An arginine on a loop of the target, UPF0102 protein SAMN02745136_00278 from Bacillota, is our landmark for this site. Around it lie aromatic and small polar loop residues, and nearby runs a helix bearing tyrosines. We follow a ranked series of variants of an 86-residue minibinder against this surface. Every structure and outcome here reflects a computed picture of the interface, and none is a laboratory measurement.

Here is the target: MYNKRTIGSEKEQKAAAYLTSAGYRILAANFFTRSGEIDLIAREGEVLVFIEVKYRKDLQSGSPLEAVDSRKIRNICKAARYYMYINHIPEDTPCRFDAVGIVEEEITLIRNAFDAQF

And here is the starting binder: MDLEKLLKKVKNEEELKKLLSDILLNDESHKSVFRSQFAFLDGRKEEDVSDEELAEDLEEVKKKYDMEKLKFALRNINERVERKEQ

Predicted structure:
């Protein structure tokens, strides 16, 4: 069961639509814990994918795909572990961390944008 | 709980923060889930997490997130409560 009210901002909705057209199956959005948050969670085939969505109003605001700092990566990884725990997902499930950059209407997907840091 | 009905009545951030405290610290089902999340992320047993620690953590959560994110945080916990009650 899935409710559109759990997909928050317009940027996240655009990313979810793009990912769906690219063959991803969206499982959750705006997953929050005390340690960190994950914008989108999906499956691409058997791979469980945790997605960071970055938005820039225009190119002068900088690249939306700039590197994610290590502290944020650690927090995302903690949240990902919690998601897997509460959904009974085996720890050996193939996982990946992707990024979706949005500049105006241009969407860029970077698969495997950063490595897990547990 | 019919969380969306409660959320519709929230008029500002102060009211939302009060609602979070009322639900996450006073409703036993939601508090249990909140405690479990805290314990898991800290690598602790649930029984070792005090109510005072939960209240302190909730204050940090309120500082960390804006209004829309706080709503999603509460929805995430409520969904888990409803799933556990199945």
């Amino acid at each position: 069961m899935y409710n559109k009210r759990t997909i928050g901002s317009e940027k996240e909705q655009k990313a979810a639509a793009y990912l769906t057209s690219a063959g991803y199956r969206i499982l959750a959005a705006n997953f929050f814990t005390r340690s960190g948050e994950i914008d989108l969670i999906a499956r691409e085939g058997e791979v469980l994918v945790f997605i960071e969505v970055k938005y820039r109003k225009d190119l002068q605001s900088g690249s939306p795909l700039e590197a994610v700092d290590s502290r944020k990566i650690r927090n995302i990884c903690k949240a990902a572990r919690y998601y897997m725990y509460i959904n009974h997902i085996p720890e050996d499930t193939p996982c990946r961390f992707d990024a979706v950059g949005i500049v105006e209407e241009e969407i860029t997907l970077i698969r495997n944008a950063f490595d897990a840091q547990f | 709980m019919d969380l969306e009905k409660l959320l519709k009545k929230v008029k500002n951030e102060e009211e939302l923060k009060k609602l979070l405290s009322d639900i996450l610290l006073n409703d036993e089902s939601h508090k249990s889930v909140f405690r479990s999340q805290f314990a898991f992320l800290d690598g602790r047993k649930e029984e070792d997490v005090s109510d005072e620690e939960l209240a302190e953590d909730l204050e940090e959560v309120k500082k960390k997130y804006d209004m829309e994110k706080l709503k999603f945080a509460l929805r995430n916990i409520n969904e888990r409560v409803e799933r556990k009650e199945q």

Our arginine is target Arg34. At the start, binder Asp42 and Asp57 form salt bridges with it, Phe38 and Leu41 rest against it, and Gln37 hydrogen-bonds to its backbone. Binder Phe40 lies on the target helix, while the binder's fifth helix covers target Phe32. Each trial is made on the current lead, the best design so far, and compared with it.

We begin with R75K, which is predicted to be tolerated and leaves the lead unchanged. Neither arginine nor lysine at this fifth-helix position keeps hold of the target. Binder Phe72 loses touch with target Thr6, at no apparent cost.

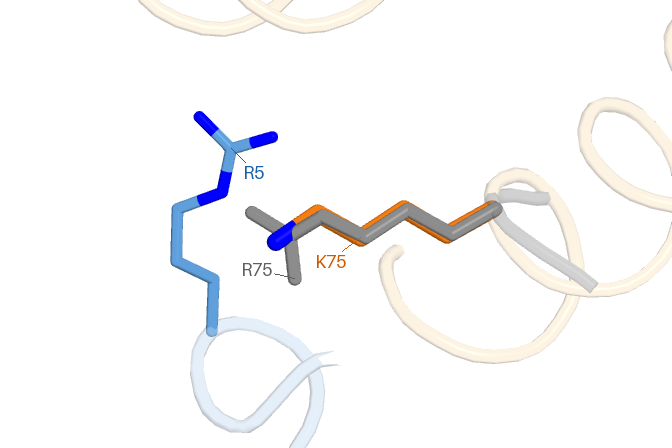
R75K near target Arg5, with the old side chain in gray, the new one in orange and the target residue in blue. Each close-up shows one of several predicted models, with close polar atoms joined by dashes; only those that persist from model to model count as bonds in the text.

Next comes F38V, in the third helix. It is predicted to be strongly advantageous and becomes the current lead. Where phenylalanine leans on target Arg34, valine hydrogen-bonds to that residue through its own backbone. A compact side chain may let the helix settle better around the arginine.

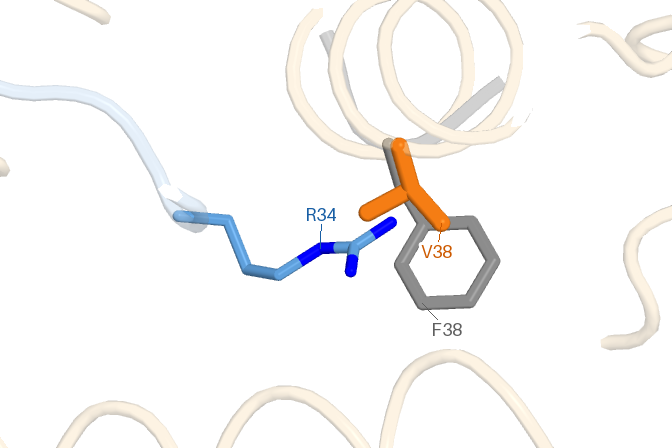
F38V beside target Arg34.

Together, F34Y and N76F are predicted to be severely damaging. In the lead, binder Phe34 has no lasting target contact, while Asn76 hydrogen-bonds to the backbone of target Phe32. The variant cannot be placed reliably on the target. Losing the asparagine's amide is a plausible cause, but we cannot separate the two substitutions.

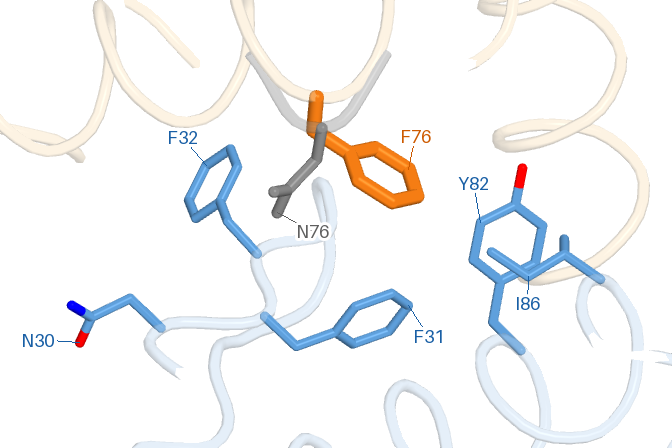
N76F among target Asn30, Phe31, Phe32, Tyr82 and Ile86.

Now take S36E with L41Q, a pair that is predicted to be advantageous and is carried forward. Binder Ser36 has no steady partner, whereas glutamate hydrogen-bonds to target Tyr82 and lies against it and Tyr85. Binder Leu41 simply rests on target Arg34, Ser35 and Lys78; glutamine hydrogen-bonds to Thr33 and Ser35, and to the backbones of Ser35 and Lys78. Binder Phe34, Gln37 and Val38 now press against the arginine, although Val38 gives up its backbone bond. Both new side chains seem suited to their polar neighbors, and either could supply the gain.

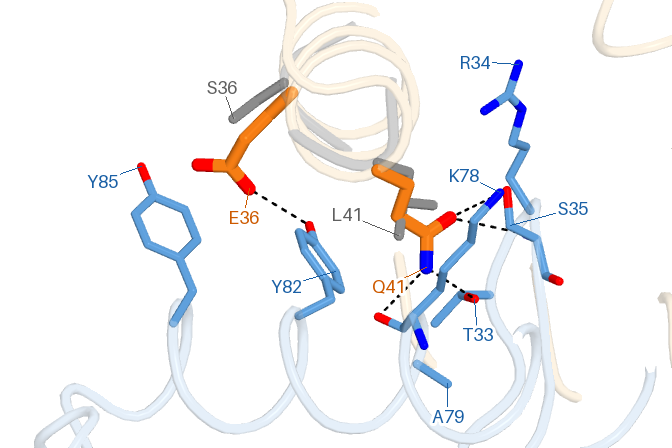
L41Q and S36E with target residues including Thr33, Ser35, Lys78, Tyr82 and Tyr85.

Q37V is predicted to be highly damaging. Binder Gln37 touches target Thr33, Arg34 and Tyr82, bridging loop and helix, and hydrogen-bonds to the arginine's backbone. With valine, no convincing arrangement emerges, perhaps because it has neither the reach nor the amide.

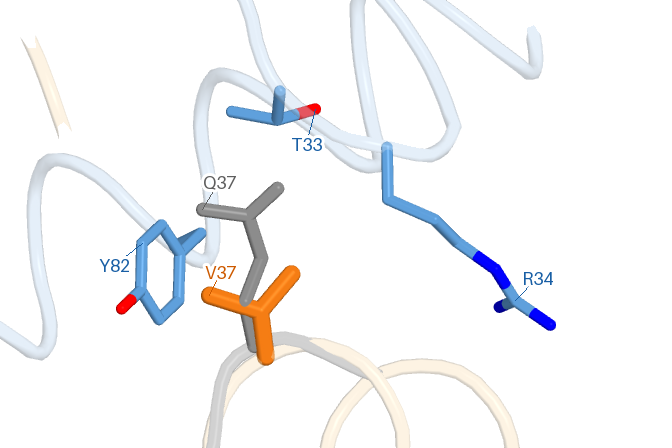
Q37V, laid onto the earlier design's pose, with target Thr33, Arg34 and Tyr82.

In the fifth helix, F72T plus A73K is predicted to be very damaging. Binder Phe72 covers target Gly8, Asn30 and Phe32, and the smaller threonine no longer reaches Gly8. Binder Ala73 only grazes target Phe32, and lysine merely brushes Phe32, Thr33 and Arg34. Elsewhere, binder Phe34 and Val61 come off the arginine, and Gln41 trades its bond to the backbone of target Lys78 for one to that of Arg34. Lost aromatic surface, a positive charge near the arginine, or both could be responsible.

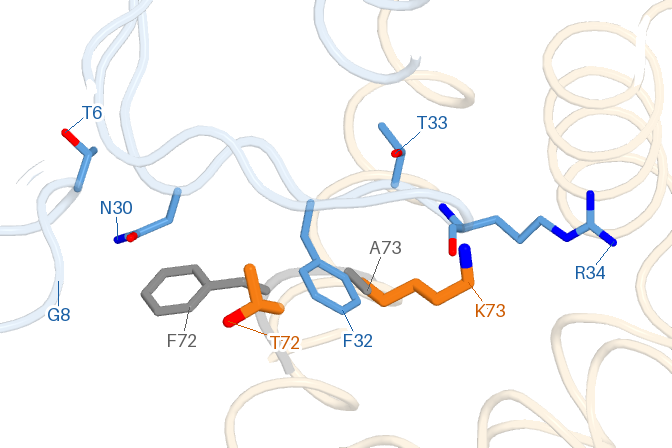
F72T and A73K with target Thr6, Gly8, Asn30, Phe32, Thr33 and Arg34.

What about F40W? It is predicted to be strongly damaging. Binder Phe40 lies across target Arg81, Tyr82 and Tyr85, and tryptophan keeps the tyrosines but loses Arg81. Presumably the larger ring fits this face of the helix less well.

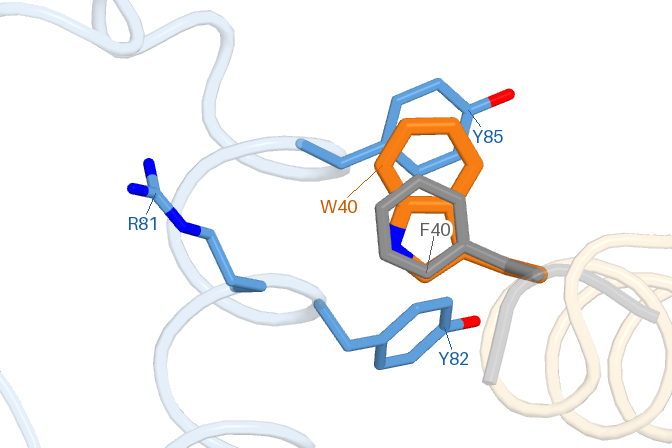
F40W against target Arg81, Tyr82 and Tyr85.

At the same position, F40K is predicted to be severely damaging, and the binder's placement becomes uncertain. A flexible, charged lysine probably cannot replace a flat ring against the target's tyrosines, and target Arg81 may repel it.

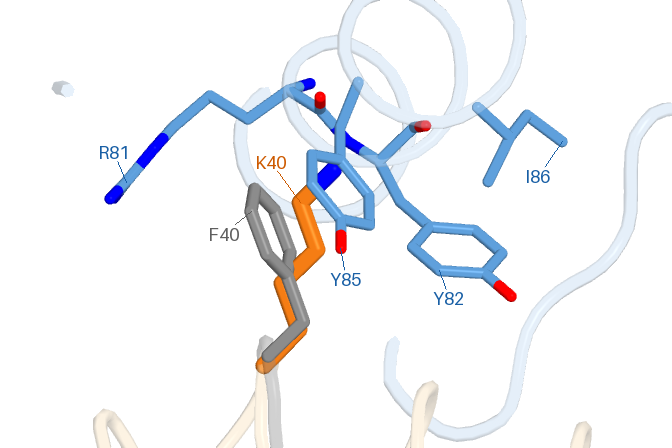
F40K, laid onto the earlier design's pose, with target Arg81, Tyr82, Tyr85 and Ile86.

Combining E36Q with F40D is predicted to be highly damaging. No dependable complex results, so we have no new contacts to read. Binder position 36 loses its charge beside target Tyr82, and position 40 loses its ring. The other substitutions at 40 make the ring a likely culprit, though this trial does not isolate it.

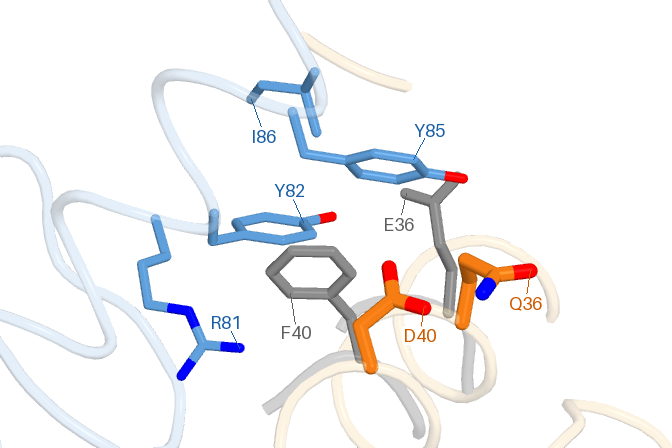
F40D and E36Q, laid onto the earlier design's pose, with target Arg81, Tyr82, Tyr85 and Ile86.

We return to binder position 37 with Q37Y, which is predicted to be very damaging and leaves the binding mode unresolved. Tyrosine can form hydrogen bonds, but its bulky, rigid ring is unlikely to reproduce glutamine's bond to the backbone of target Arg34.

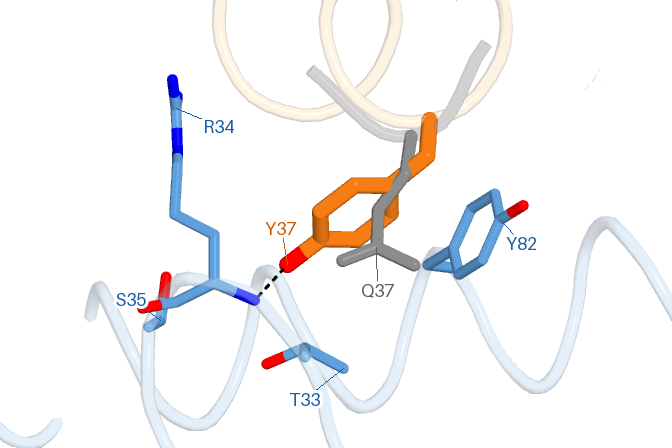
Q37Y with target Thr33, Arg34, Ser35 and Tyr82.

Q37L is predicted to be severely damaging, again without a reliable placement. Leucine is close to glutamine in size but has no polar tip. Taken with valine and tyrosine, it suggests that the space between target Thr33, Arg34 and Tyr82 calls for both glutamine's shape and its amide.

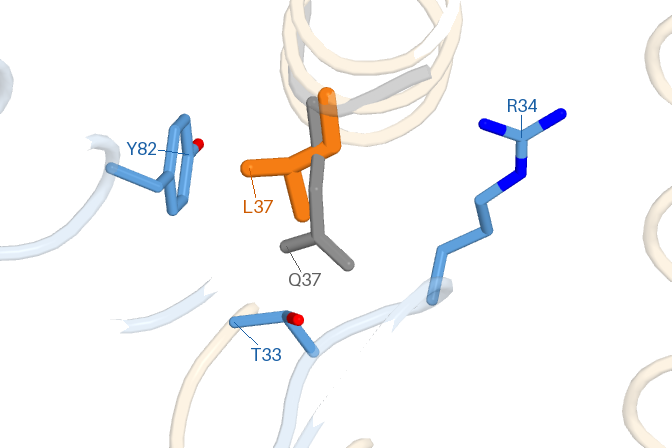
Q37L, laid onto the earlier design's pose, with target Thr33, Arg34 and Tyr82.

Consider D42M, a substitution predicted to be strongly damaging. Binder Asp42 forms a salt bridge with target Arg34, which neutral methionine cannot do. That loss may be why the variant finds no clear seat on the target.

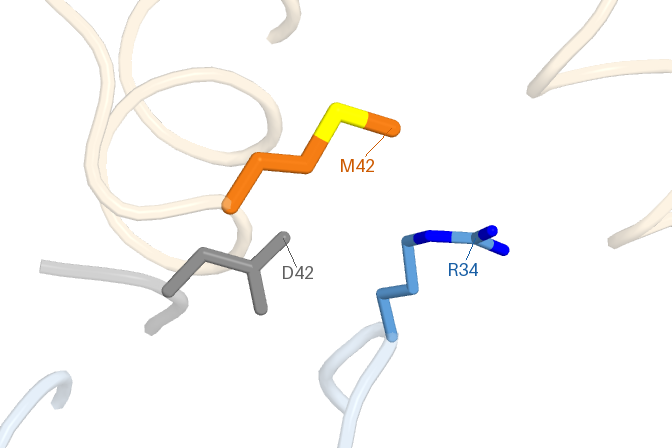
D42M beside target Arg34.

And D42E? It is predicted to be highly damaging, with no trustworthy model of the complex. Glutamate keeps the negative charge but is a carbon longer, so the salt bridge to target Arg34 appears to depend on geometry as well as charge.

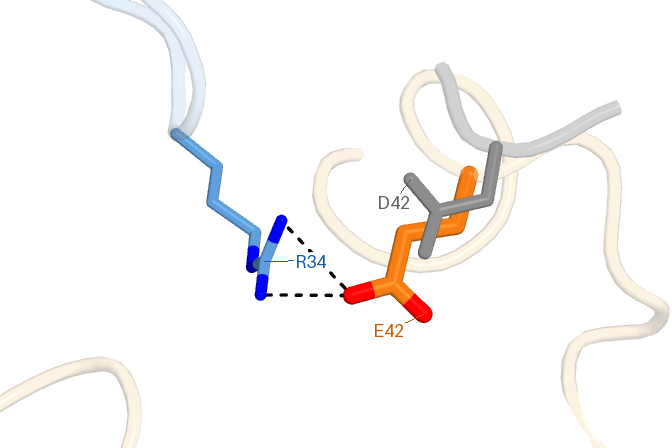
D42E beside target Arg34.

The pairing of D42G and A73E is predicted to be severely damaging, and where this binder sits is unclear. Glycine removes the salt bridge to target Arg34 and may loosen the helix, while glutamate puts a charge near target Phe32. The other trials at binder position 42 suggest that losing aspartate could suffice, but each substitution's share is unknown.

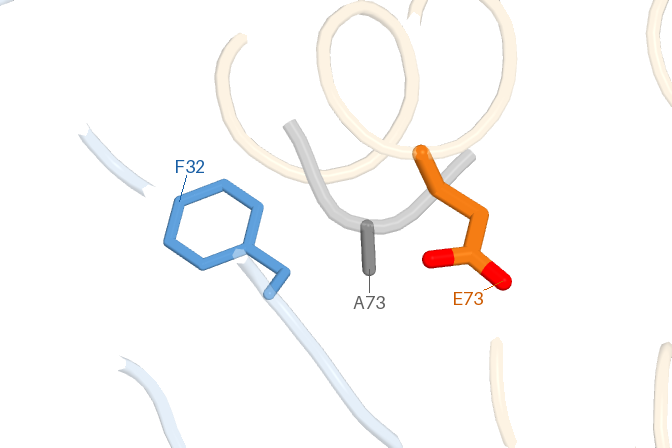
A73E beside target Phe32.

Back in the third helix, V38Q is predicted to be very damaging. In the current lead, valine nestles against target Arg34; with glutamine, the complex is poorly defined. Since valine also outranks phenylalanine, this spot seems to prefer a small, nonpolar side chain.

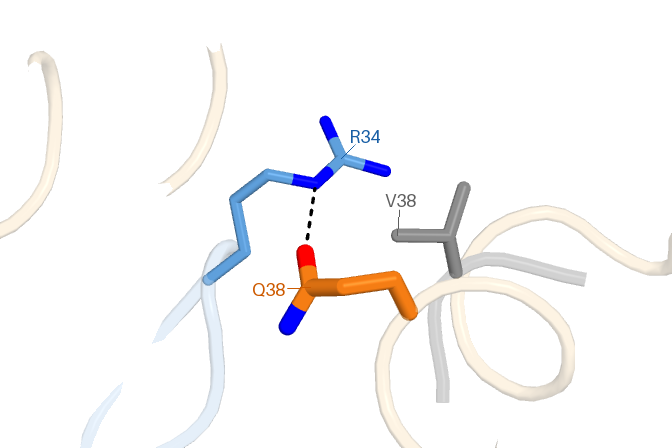
V38Q beside target Arg34.

Q41M is predicted to be damaging, though less drastically. Methionine fills the space, touching target Thr33, Ser35, Lys78 and Tyr82, but glutamine's hydrogen bonds are gone, and binder Phe34 slips off target Arg34. We can infer that this polar patch rewards hydrogen bonding over nonpolar contact alone.

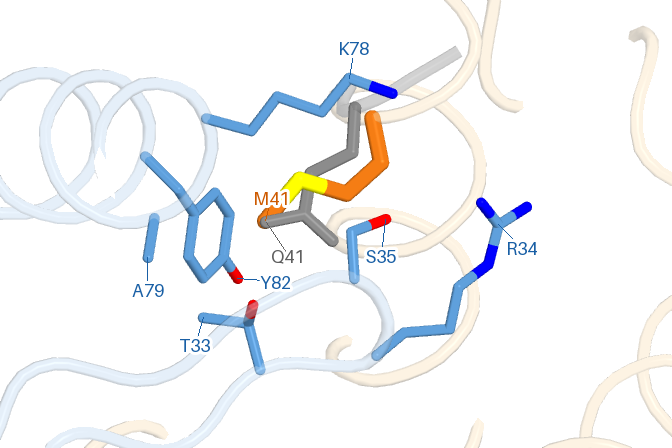
Q41M with target Thr33, Arg34, Ser35, Lys78, Ala79 and Tyr82.

Next is A73F, which is predicted to be advantageous and joins the current lead. Alanine hardly reaches target Phe32, whereas phenylalanine lies along Phe32, Thr33 and Arg34. The ring probably fills a gap over the loop, enough to outweigh the loss of the salt bridge between binder Lys69 and target Glu37.

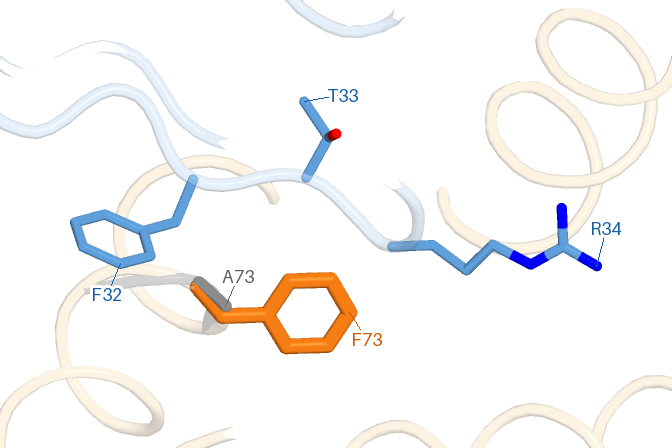
A73F with target Phe32, Thr33 and Arg34.

In the fourth helix, V61S is predicted to be tolerated, ranking about level, so the lead keeps valine. Valine rests on target Arg34, which serine only skims, and binder Lys64 moves its hydrogen bond from the backbone of target Ser35 to that of Arg34. The valine's contact appears dispensable.

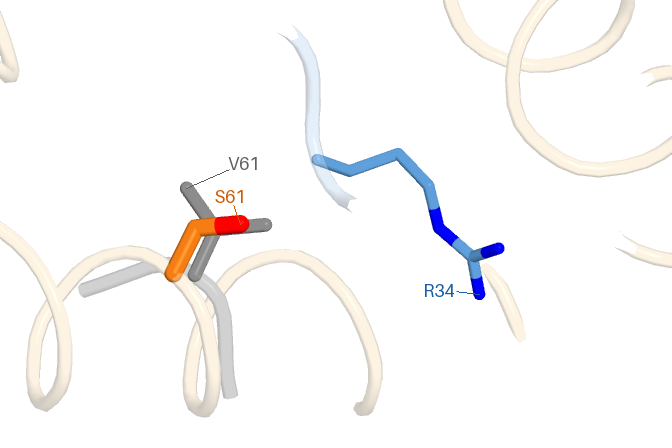
V61S beside target Arg34.

The best design overall carries F38V, S36E, L41Q and A73F. It ranks far above the start, and its interface is predicted with confidence.

Here is its sequence: MDLEKLLKKVKNEEELKKLLSDILLNDESHKSVFREQVAFQDGRKEEDVSDEELAEDLEEVKKKYDMEKLKFFLRNINERVERKEQ

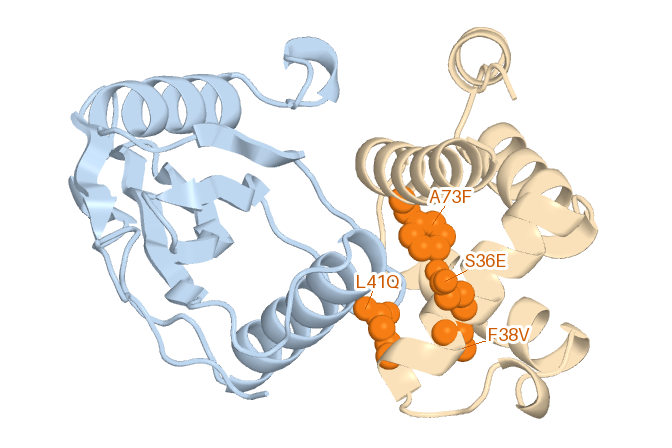
The whole final complex, with the target in pale blue, the binder in pale orange and the side chains that differ from the start as orange spheres.

So what does this target want from a binder? Around target Arg34, the predictions favor aspartate at binder position 42 for the salt bridge, a compact valine at 38, and glutamine at 37 to bond with the loop's backbone. They favor another glutamine at 41 for the polar patch at target Thr33 and Ser35. They also favor phenylalanine at binder position 40, on the target's tyrosine-bearing helix, and at 73, over the loop. Binder Glu36, Phe72 and Asn76 look worth keeping, although each is changed only alongside another residue, while positions 61 and 75 show some freedom.

The predictions argue against longer or bulkier side chains at 38, against trading the glutamines for hydrophobic residues, and against charge in place of the ring at 40. Even conservative substitutions deserve caution, since glutamate at 42 and tryptophan at 40 keep the general chemistry and are still predicted to be severely damaging.